Client: How does a small helical binder grip a surface that mixes lysine and arginine side chains with exposed backbone and hydrophobic patches? My target is SsrA-binding protein from the PVC group, possibly just one domain of it.

The target sequence is: MADILNNSKARRDYHILDTFEAGIVLHGTEVKALRAGRGQLSDSFARVENEEVWLYNTHIDEYTFGNIQNHQPKAPRKLLLHKSEIRKLFDLASVKGNAIVPLSFYWKNGKVKVSLGVGKGKVEFDKREDIKKRDSDREIKRATMHHAKGK

My starting minibinder, 71 residues long, is: SSAEEYDRWERLSDQVYALVLKAKDEEEFMRLFAEWLARQSPEDRAVFAKYGVAYIAFLRLLFKEYPGLNQ

Here is the predicted structure of the unmutated complex.
């Protein structure tokens, strides 16, 4: 699999609990832009709405050589998943503090796929616990003995 | 529903992708694809028509961009 776009911000901001592979409905001009790696996922999110999954706030650059109708760069886009996966996503996303975020776009068998993560946001309290555990003496001892950045 | 169409589209598109792996060039791919399409049910053809035009265009481009793809 060859990655097209990666969302390092999502991996930074969320504890990823589960992942799903989704298809995505794209215009031909969007596919052309993605072949050039021209897009951004950093503030993207997905929602389950009426048993469908929609991707919001993903930027795919316009394809500048077209005198044809171009796409809207931040248009909402339908994601395609198996019915059982949509049900699982809905249940997981219904848990307070959980969000659905795209982790990457990639090529699979000539099609664009989206790796979706269900993640729990890293709250200020969790960040304080990480800083407290980073109290250097205790965390160094654990990392030395167990190779555990445990958190 | 789009979930049911996705299952059907995934199956159909995977079968067509197998023809890309089998064909030596674009001409052979198009011949194999035409034969494959003729064997599909009307329902399968309808789903493929909805998603497949852009997909076939992309697959044909692979032969142009990667000569010797199946060498």
């Amino acid at each position: 699999m060859a990655d097209i776009l990666n969302n390092s911000k999502a991996r930074r901001d969320y504890h990823i609990l589960d992942t799903f592979e989704a298809g995505i409905v794209l215009h031909g001009t969007e596919v052309k832009a993605l072949r050039a790696g021209r897009g951004q996922l950093s503030d993207s999110f997905a929602r389950v709405e009426n048993e469908e999954v929609w991707l919001y706030n993903t930027h795919i650059d316009e394809y500048t050589f077209g005198n044809i109708q171009n796409h809207q760069p931040k248009a909402p886009r339908k994601l395609l998943l198996h019915k059982s996966e949509i049900r699982k996503l809905f249940d997981l996303a219904s848990v307070k503090g959980n969000a659905i975020v795209p982790l990457s776009f990639y090529w699979k068998n000539g099609k664009v796929k989206v790796s979706l993560g269900v993640g729990k946001g890293k709250v200020e309290f969790d960040k304080r616990e990480d800083i407290k555990k980073r109290d250097s003496d205790r965390e160094i001892k654990r990392a030395t003995m167990h190779h555990a950045k445990g958190k | 529903s789009s979930a049911e169409e996705y299952d059907r589209w995934e199956r159909l598109s995977d079968q067509v992708y197998a023809l890309v792996l089998k064909a030596k060039d674009e001409e052979e791919f198009m011949r194999l694809f035409a034969e494959w399409l003729a064997r599909q049910s009307p329902e399968d053809r309808a789903v493929f028509a909805k998603y497949g035009v852009a997909y076939i265009a992309f697959l044909r481009l692979l032969f142009k961009e990667y000569p010797g793809l199946n060498q």

Consultant: The binder meets that surface with its first and third helices. Every structure and effect on binding here is a computed estimate, presumably reasonable but not measured.

Client: What does D7E+S13G do?

Consultant: It gives a predicted loss. In the parent sequence, Asp7 hydrogen-bonds to target His82, and Ser13 to target Lys111. Glutamate lengthens one side chain and glycine removes the other, so either could be responsible. The variant has no reliable placement from which to read new contacts.

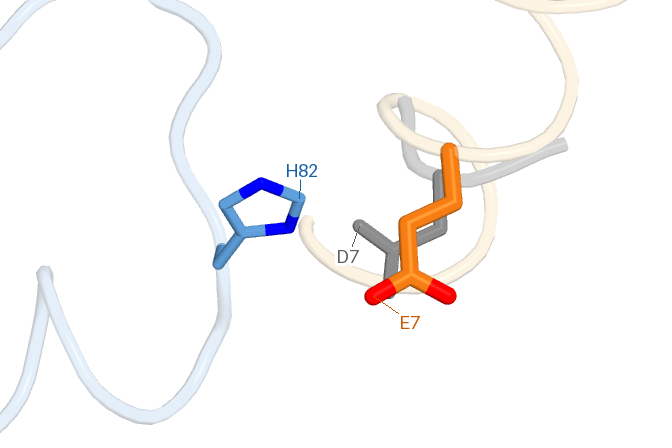
D7E beside target His82, with the old side chain gray, the new one orange and target residues blue. Each close-up shows one of several predicted models, with close polar atoms joined by dashes; the text goes by what most predictions agree on, which may be fewer bonds.

Client: And Y55W?

Consultant: Predicted binding is about unchanged, so the parent sequence stays. Binder Tyr55 lies against target Gly110 and Lys111 and hydrogen-bonds to the backbone of Asn109. Tryptophan keeps the Lys111 contact and bonds to the Gly110 backbone instead, apparently an even trade.

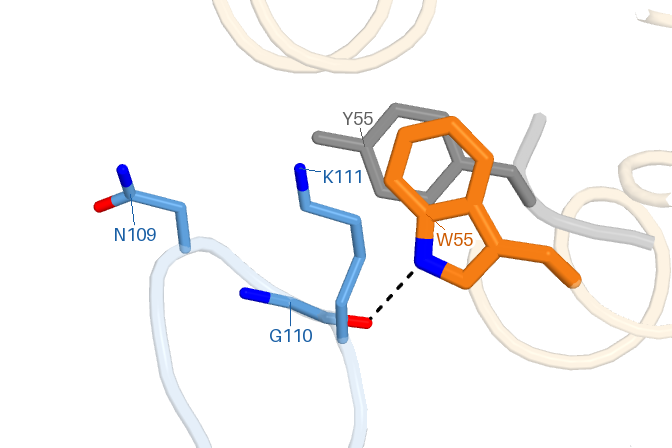
Y55W with target Asn109, Gly110 and Lys111.

Client: What about E10Y?

Consultant: A large loss is predicted, and the binder's position becomes uncertain. Its Glu10 forms salt bridges with target Lys111 and Lys113, which a neutral ring presumably cannot replace.

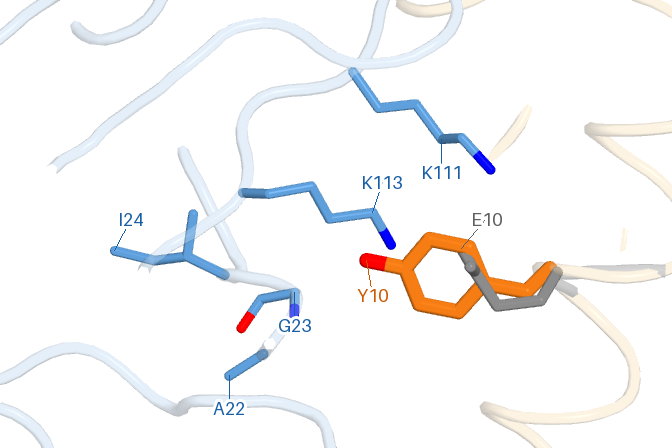
E10Y overlaid on the parent's pose, near target Lys111 and Lys113.

Client: How does Y6Q fare?

Consultant: It brings a large predicted loss, with no dependable binding mode. Binder Tyr6 rests against target Gly23, Leu80, Leu81 and His82 while hydrogen-bonding to Lys113. Glutamine can form hydrogen bonds, but probably lacks the broad, flat surface to cover that patch.

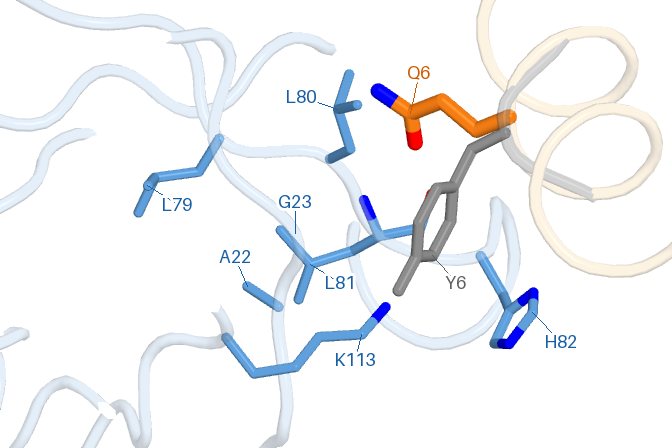
Y6Q overlaid on the parent's pose, near target Gly23, Leu80, Leu81, His82 and Lys113.

Client: Y17L+E65D?

Consultant: The predicted loss is large, and the complex is unresolved. Binder Tyr17 touches target Asn109, and binder Glu65 pairs with target Arg35. Leucine gives up the ring and aspartate shortens the acid's reach, but their effects cannot be separated here.

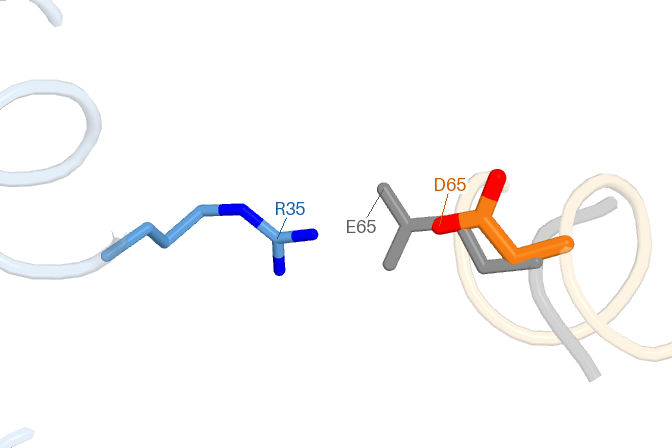
E65D overlaid on the parent's pose, near target Arg35.

Client: What happens with S2L?

Consultant: Predicted binding suffers a large loss, with no trustworthy arrangement. Binder Ser2 hydrogen-bonds to target Glu52. Leucine has no hydroxyl to offer and may put hydrophobic bulk beside that charge.

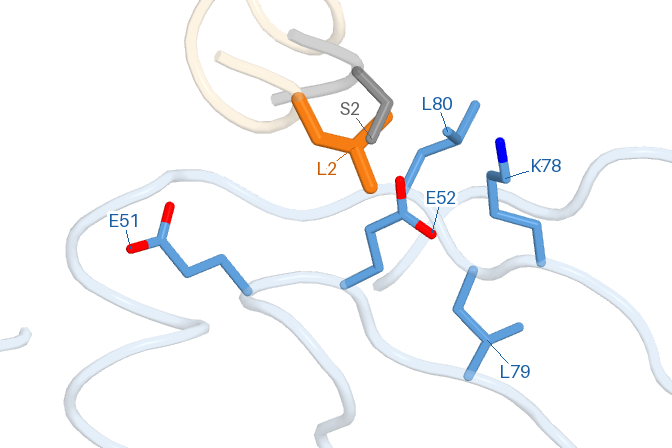
S2L with target Glu52, Lys78 and Leu80.

Client: And D7H?

Consultant: That is a predicted loss, again without a clear placement. Histidine can hydrogen-bond, but its larger, mostly neutral ring may not reproduce the way binder Asp7 meets target His82.

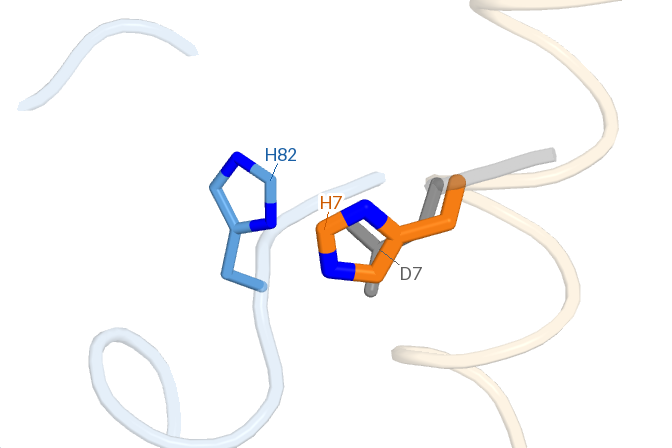
D7H beside target His82.

Client: What about Y55W+F58N?

Consultant: The predicted gain is large, and this variant becomes the parent sequence. Binder Phe58 lies against target Arg35, Trp107 and Gly110; asparagine instead hydrogen-bonds to Arg35 and the Gly110 backbone. Binder Trp55 makes the same contacts as the original tyrosine. Elsewhere, target Lys111 loses its salt bridge to binder Asp14 and its packing against binder Ser13, whose hydrogen bond survives.

Since Y55W alone changes little, I infer that the small amide suits these polar partners better than a phenyl ring, though it may need the tryptophan alongside.

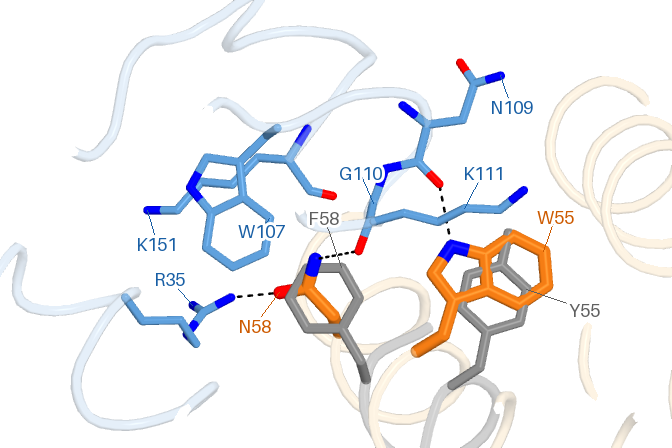
Y55W+F58N with target Arg35, Trp107, Asn109, Gly110 and Lys111.

Client: How does A3D+S13E compare with that?

Consultant: It shows a large predicted loss and no settled binding mode. Binder Ala3 sits against target Lys83, and binder Ser13 bonds to target Lys111. Acids beside lysines look attractive, but either larger side chain might fit poorly.

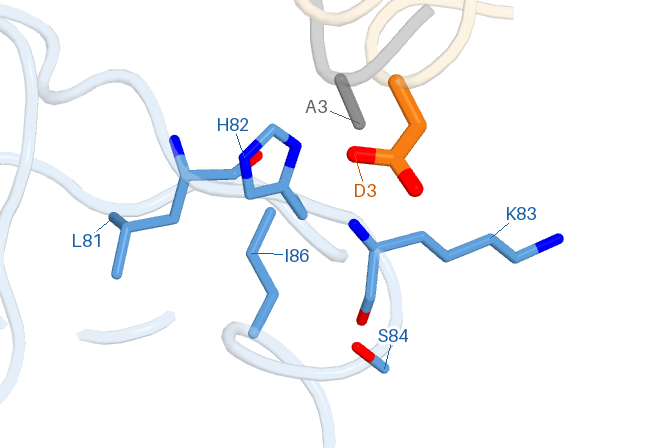
A3D overlaid on the parent's pose, near target His82, Lys83 and Ile86.

Client: Y17G+N58A?

Consultant: A large loss is expected, with the docking left uncertain. Glycine removes the binder ring that touches target Asn109 and may loosen the helix. Alanine cannot make binder Asn58's bonds to target Arg35 and Gly110. Either mutation could account for it.

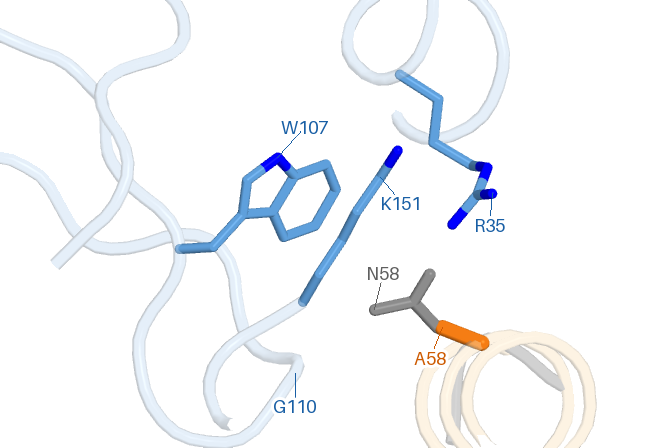
N58A overlaid on the parent's pose, near target Arg35, Trp107 and Gly110.

Client: What does A54V do?

Consultant: It yields a predicted gain and is carried into the parent sequence. Binder Ala54 only grazes target Val31, whereas valine reaches His27, Gly28 and Val31. Its two extra methyl groups seem to fill spare room at the interface.

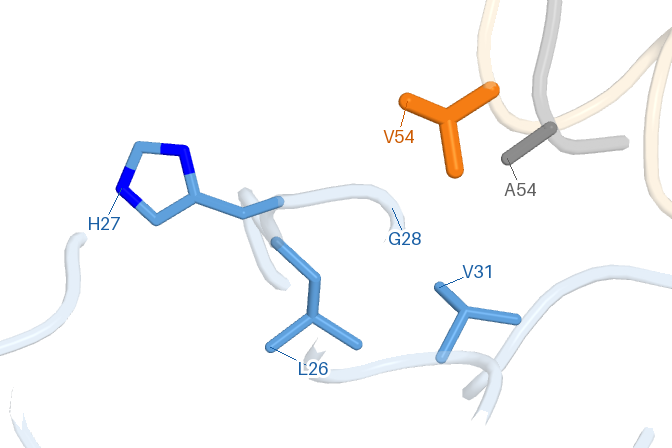
A54V with target His27, Gly28 and Val31.

Client: And S13E by itself?

Consultant: The prediction is a large loss, without a reliable complex, so this mutation needs no help from A3D to do harm. Binder Ser13's short hydroxyl bonds to target Lys111. Glutamate may be too long, or may crowd the negative charge of binder Glu10 one turn away.

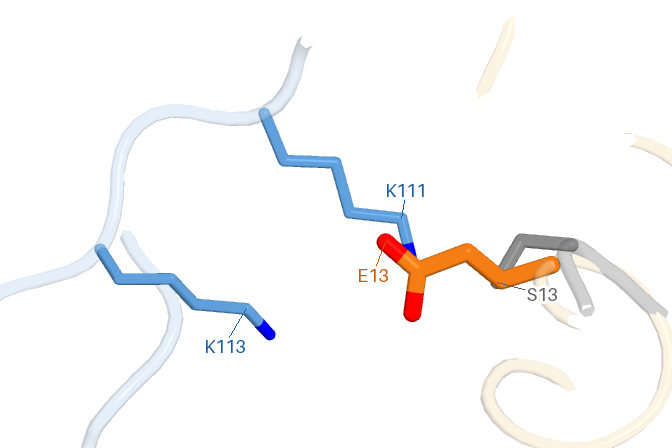
S13E overlaid on the parent's pose, near target Lys111 and Lys113.

Client: V53P?

Consultant: This gives a predicted gain and joins the parent sequence. Neither valine nor proline at binder position 53 keeps steady contact with the target, so contacts do not explain it. Proline might help set the local shape of the third helix, but that is conjecture.

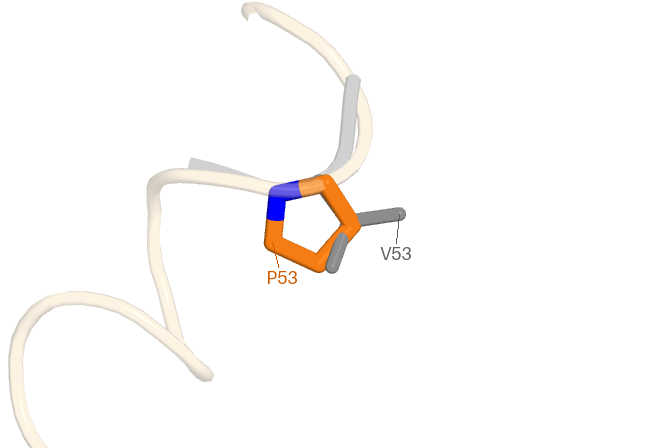
V53P, with no target residue close enough to be drawn.

Client: How about E10R?

Consultant: It carries a large predicted loss, and no placement is convincing. Arginine puts a positive charge where binder Glu10 bridges target Lys111 and Lys113. Together with E10Y, this suggests that the negative charge matters.

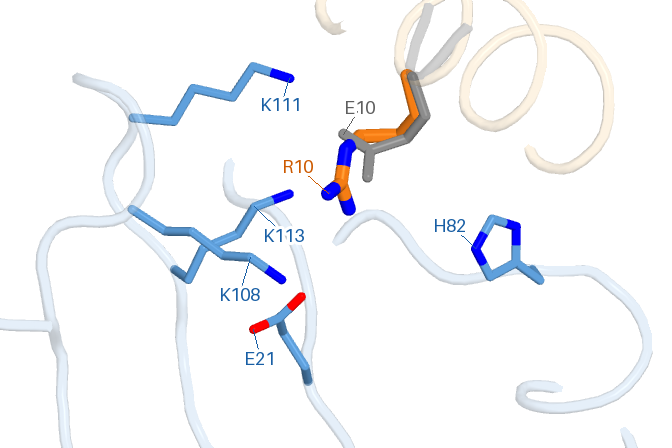
E10R overlaid on the parent's pose, near target Lys111 and Lys113.

Client: And Y17K?

Consultant: Here the predicted loss is large, with an ill-defined complex. A flexible, charged chain probably substitutes poorly for the binder's Tyr17 ring against target Asn109.

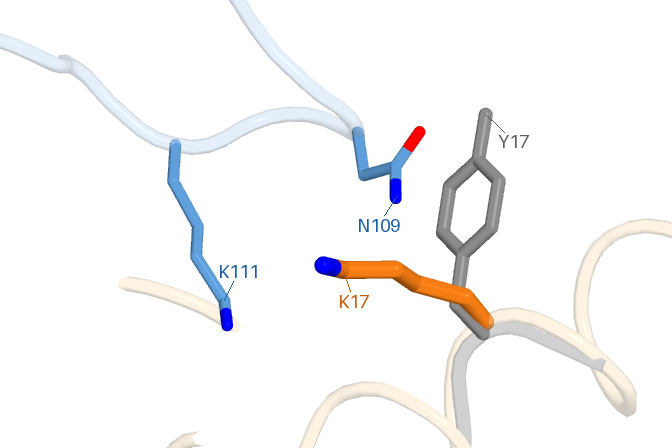
Y17K overlaid on the parent's pose, near target Asn109 and Lys111.

Client: What comes of Y6R+N58M?

Consultant: A large predicted loss, with no credible docking. In this parent sequence, Tyr6 adds a bond to the target's Gly23 backbone to its earlier contacts, and Asn58 touches target Val31 while bonding to Arg35 and Gly110. Arginine brings positive charge near target Lys113, and methionine lacks the amide. The blame cannot be divided.

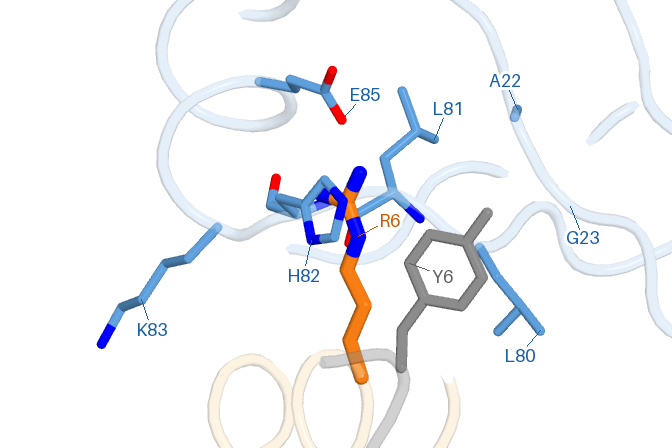
Y6R overlaid on the parent's pose, near target Gly23, Leu80, Leu81 and His82.

Client: Y17T?

Consultant: The variant shows a large predicted loss, and its position is uncertain. Threonine keeps a hydroxyl but is probably too short to reach target Asn109 as binder Tyr17 does. Every replacement tried here lacks the aromatic ring, which may be the common cause, although that one contact hardly explains losses this large.

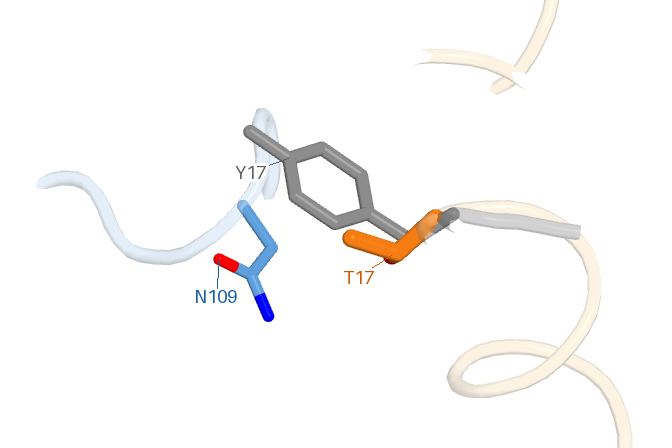
Y17T overlaid on the parent's pose, near target Asn109.

Client: Which design comes out best overall?

Consultant: The one carrying V53P+A54V+Y55W+F58N, with a large predicted gain over the start and a confidently modelled interface.

Its sequence is: SSAEEYDRWERLSDQVYALVLKAKDEEEFMRLFAEWLARQSPEDRAVFAKYGPVWIANLRLLFKEYPGLNQ

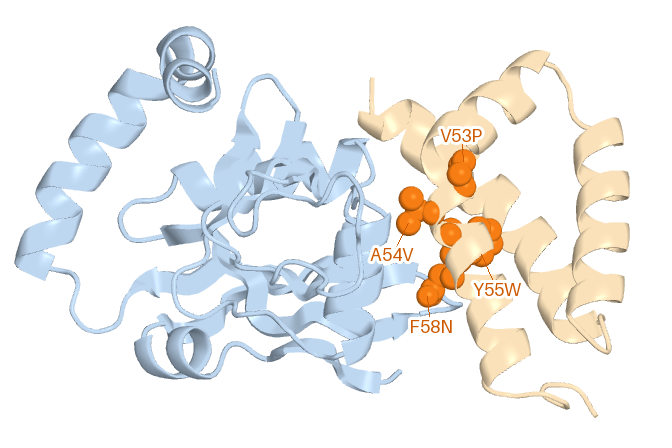
The final complex, with the target pale blue, the binder pale orange and side chains that differ from the start as orange spheres.

Client: So what does this target want from a binder?

Consultant: On the binder's first helix, the predictions favor keeping Tyr6 over the target's Leu80 patch, Glu10 paired with target Lys111 and Lys113, and Tyr17 against target Asn109. They also favor short polar side chains: Ser2, Asp7 and Ser13, facing target Glu52, His82 and Lys111 respectively.

On the third helix, they favor Val54 against target Val31, tryptophan or perhaps tyrosine at 55 beside the target's Asn109 to Lys111 stretch, and Asn58 bonding to target Arg35 and Gly110. Pro53 helps without a steady contact. Binder Glu65 also pairs with Arg35, though it is never varied alone.

The predictions argue against dropping the rings at binder positions 6 and 17, removing or reversing the charge at 10, and enlarging the short polar residues. Even an acid beside a target lysine can bring a predicted loss, so size and position appear to matter along with charge.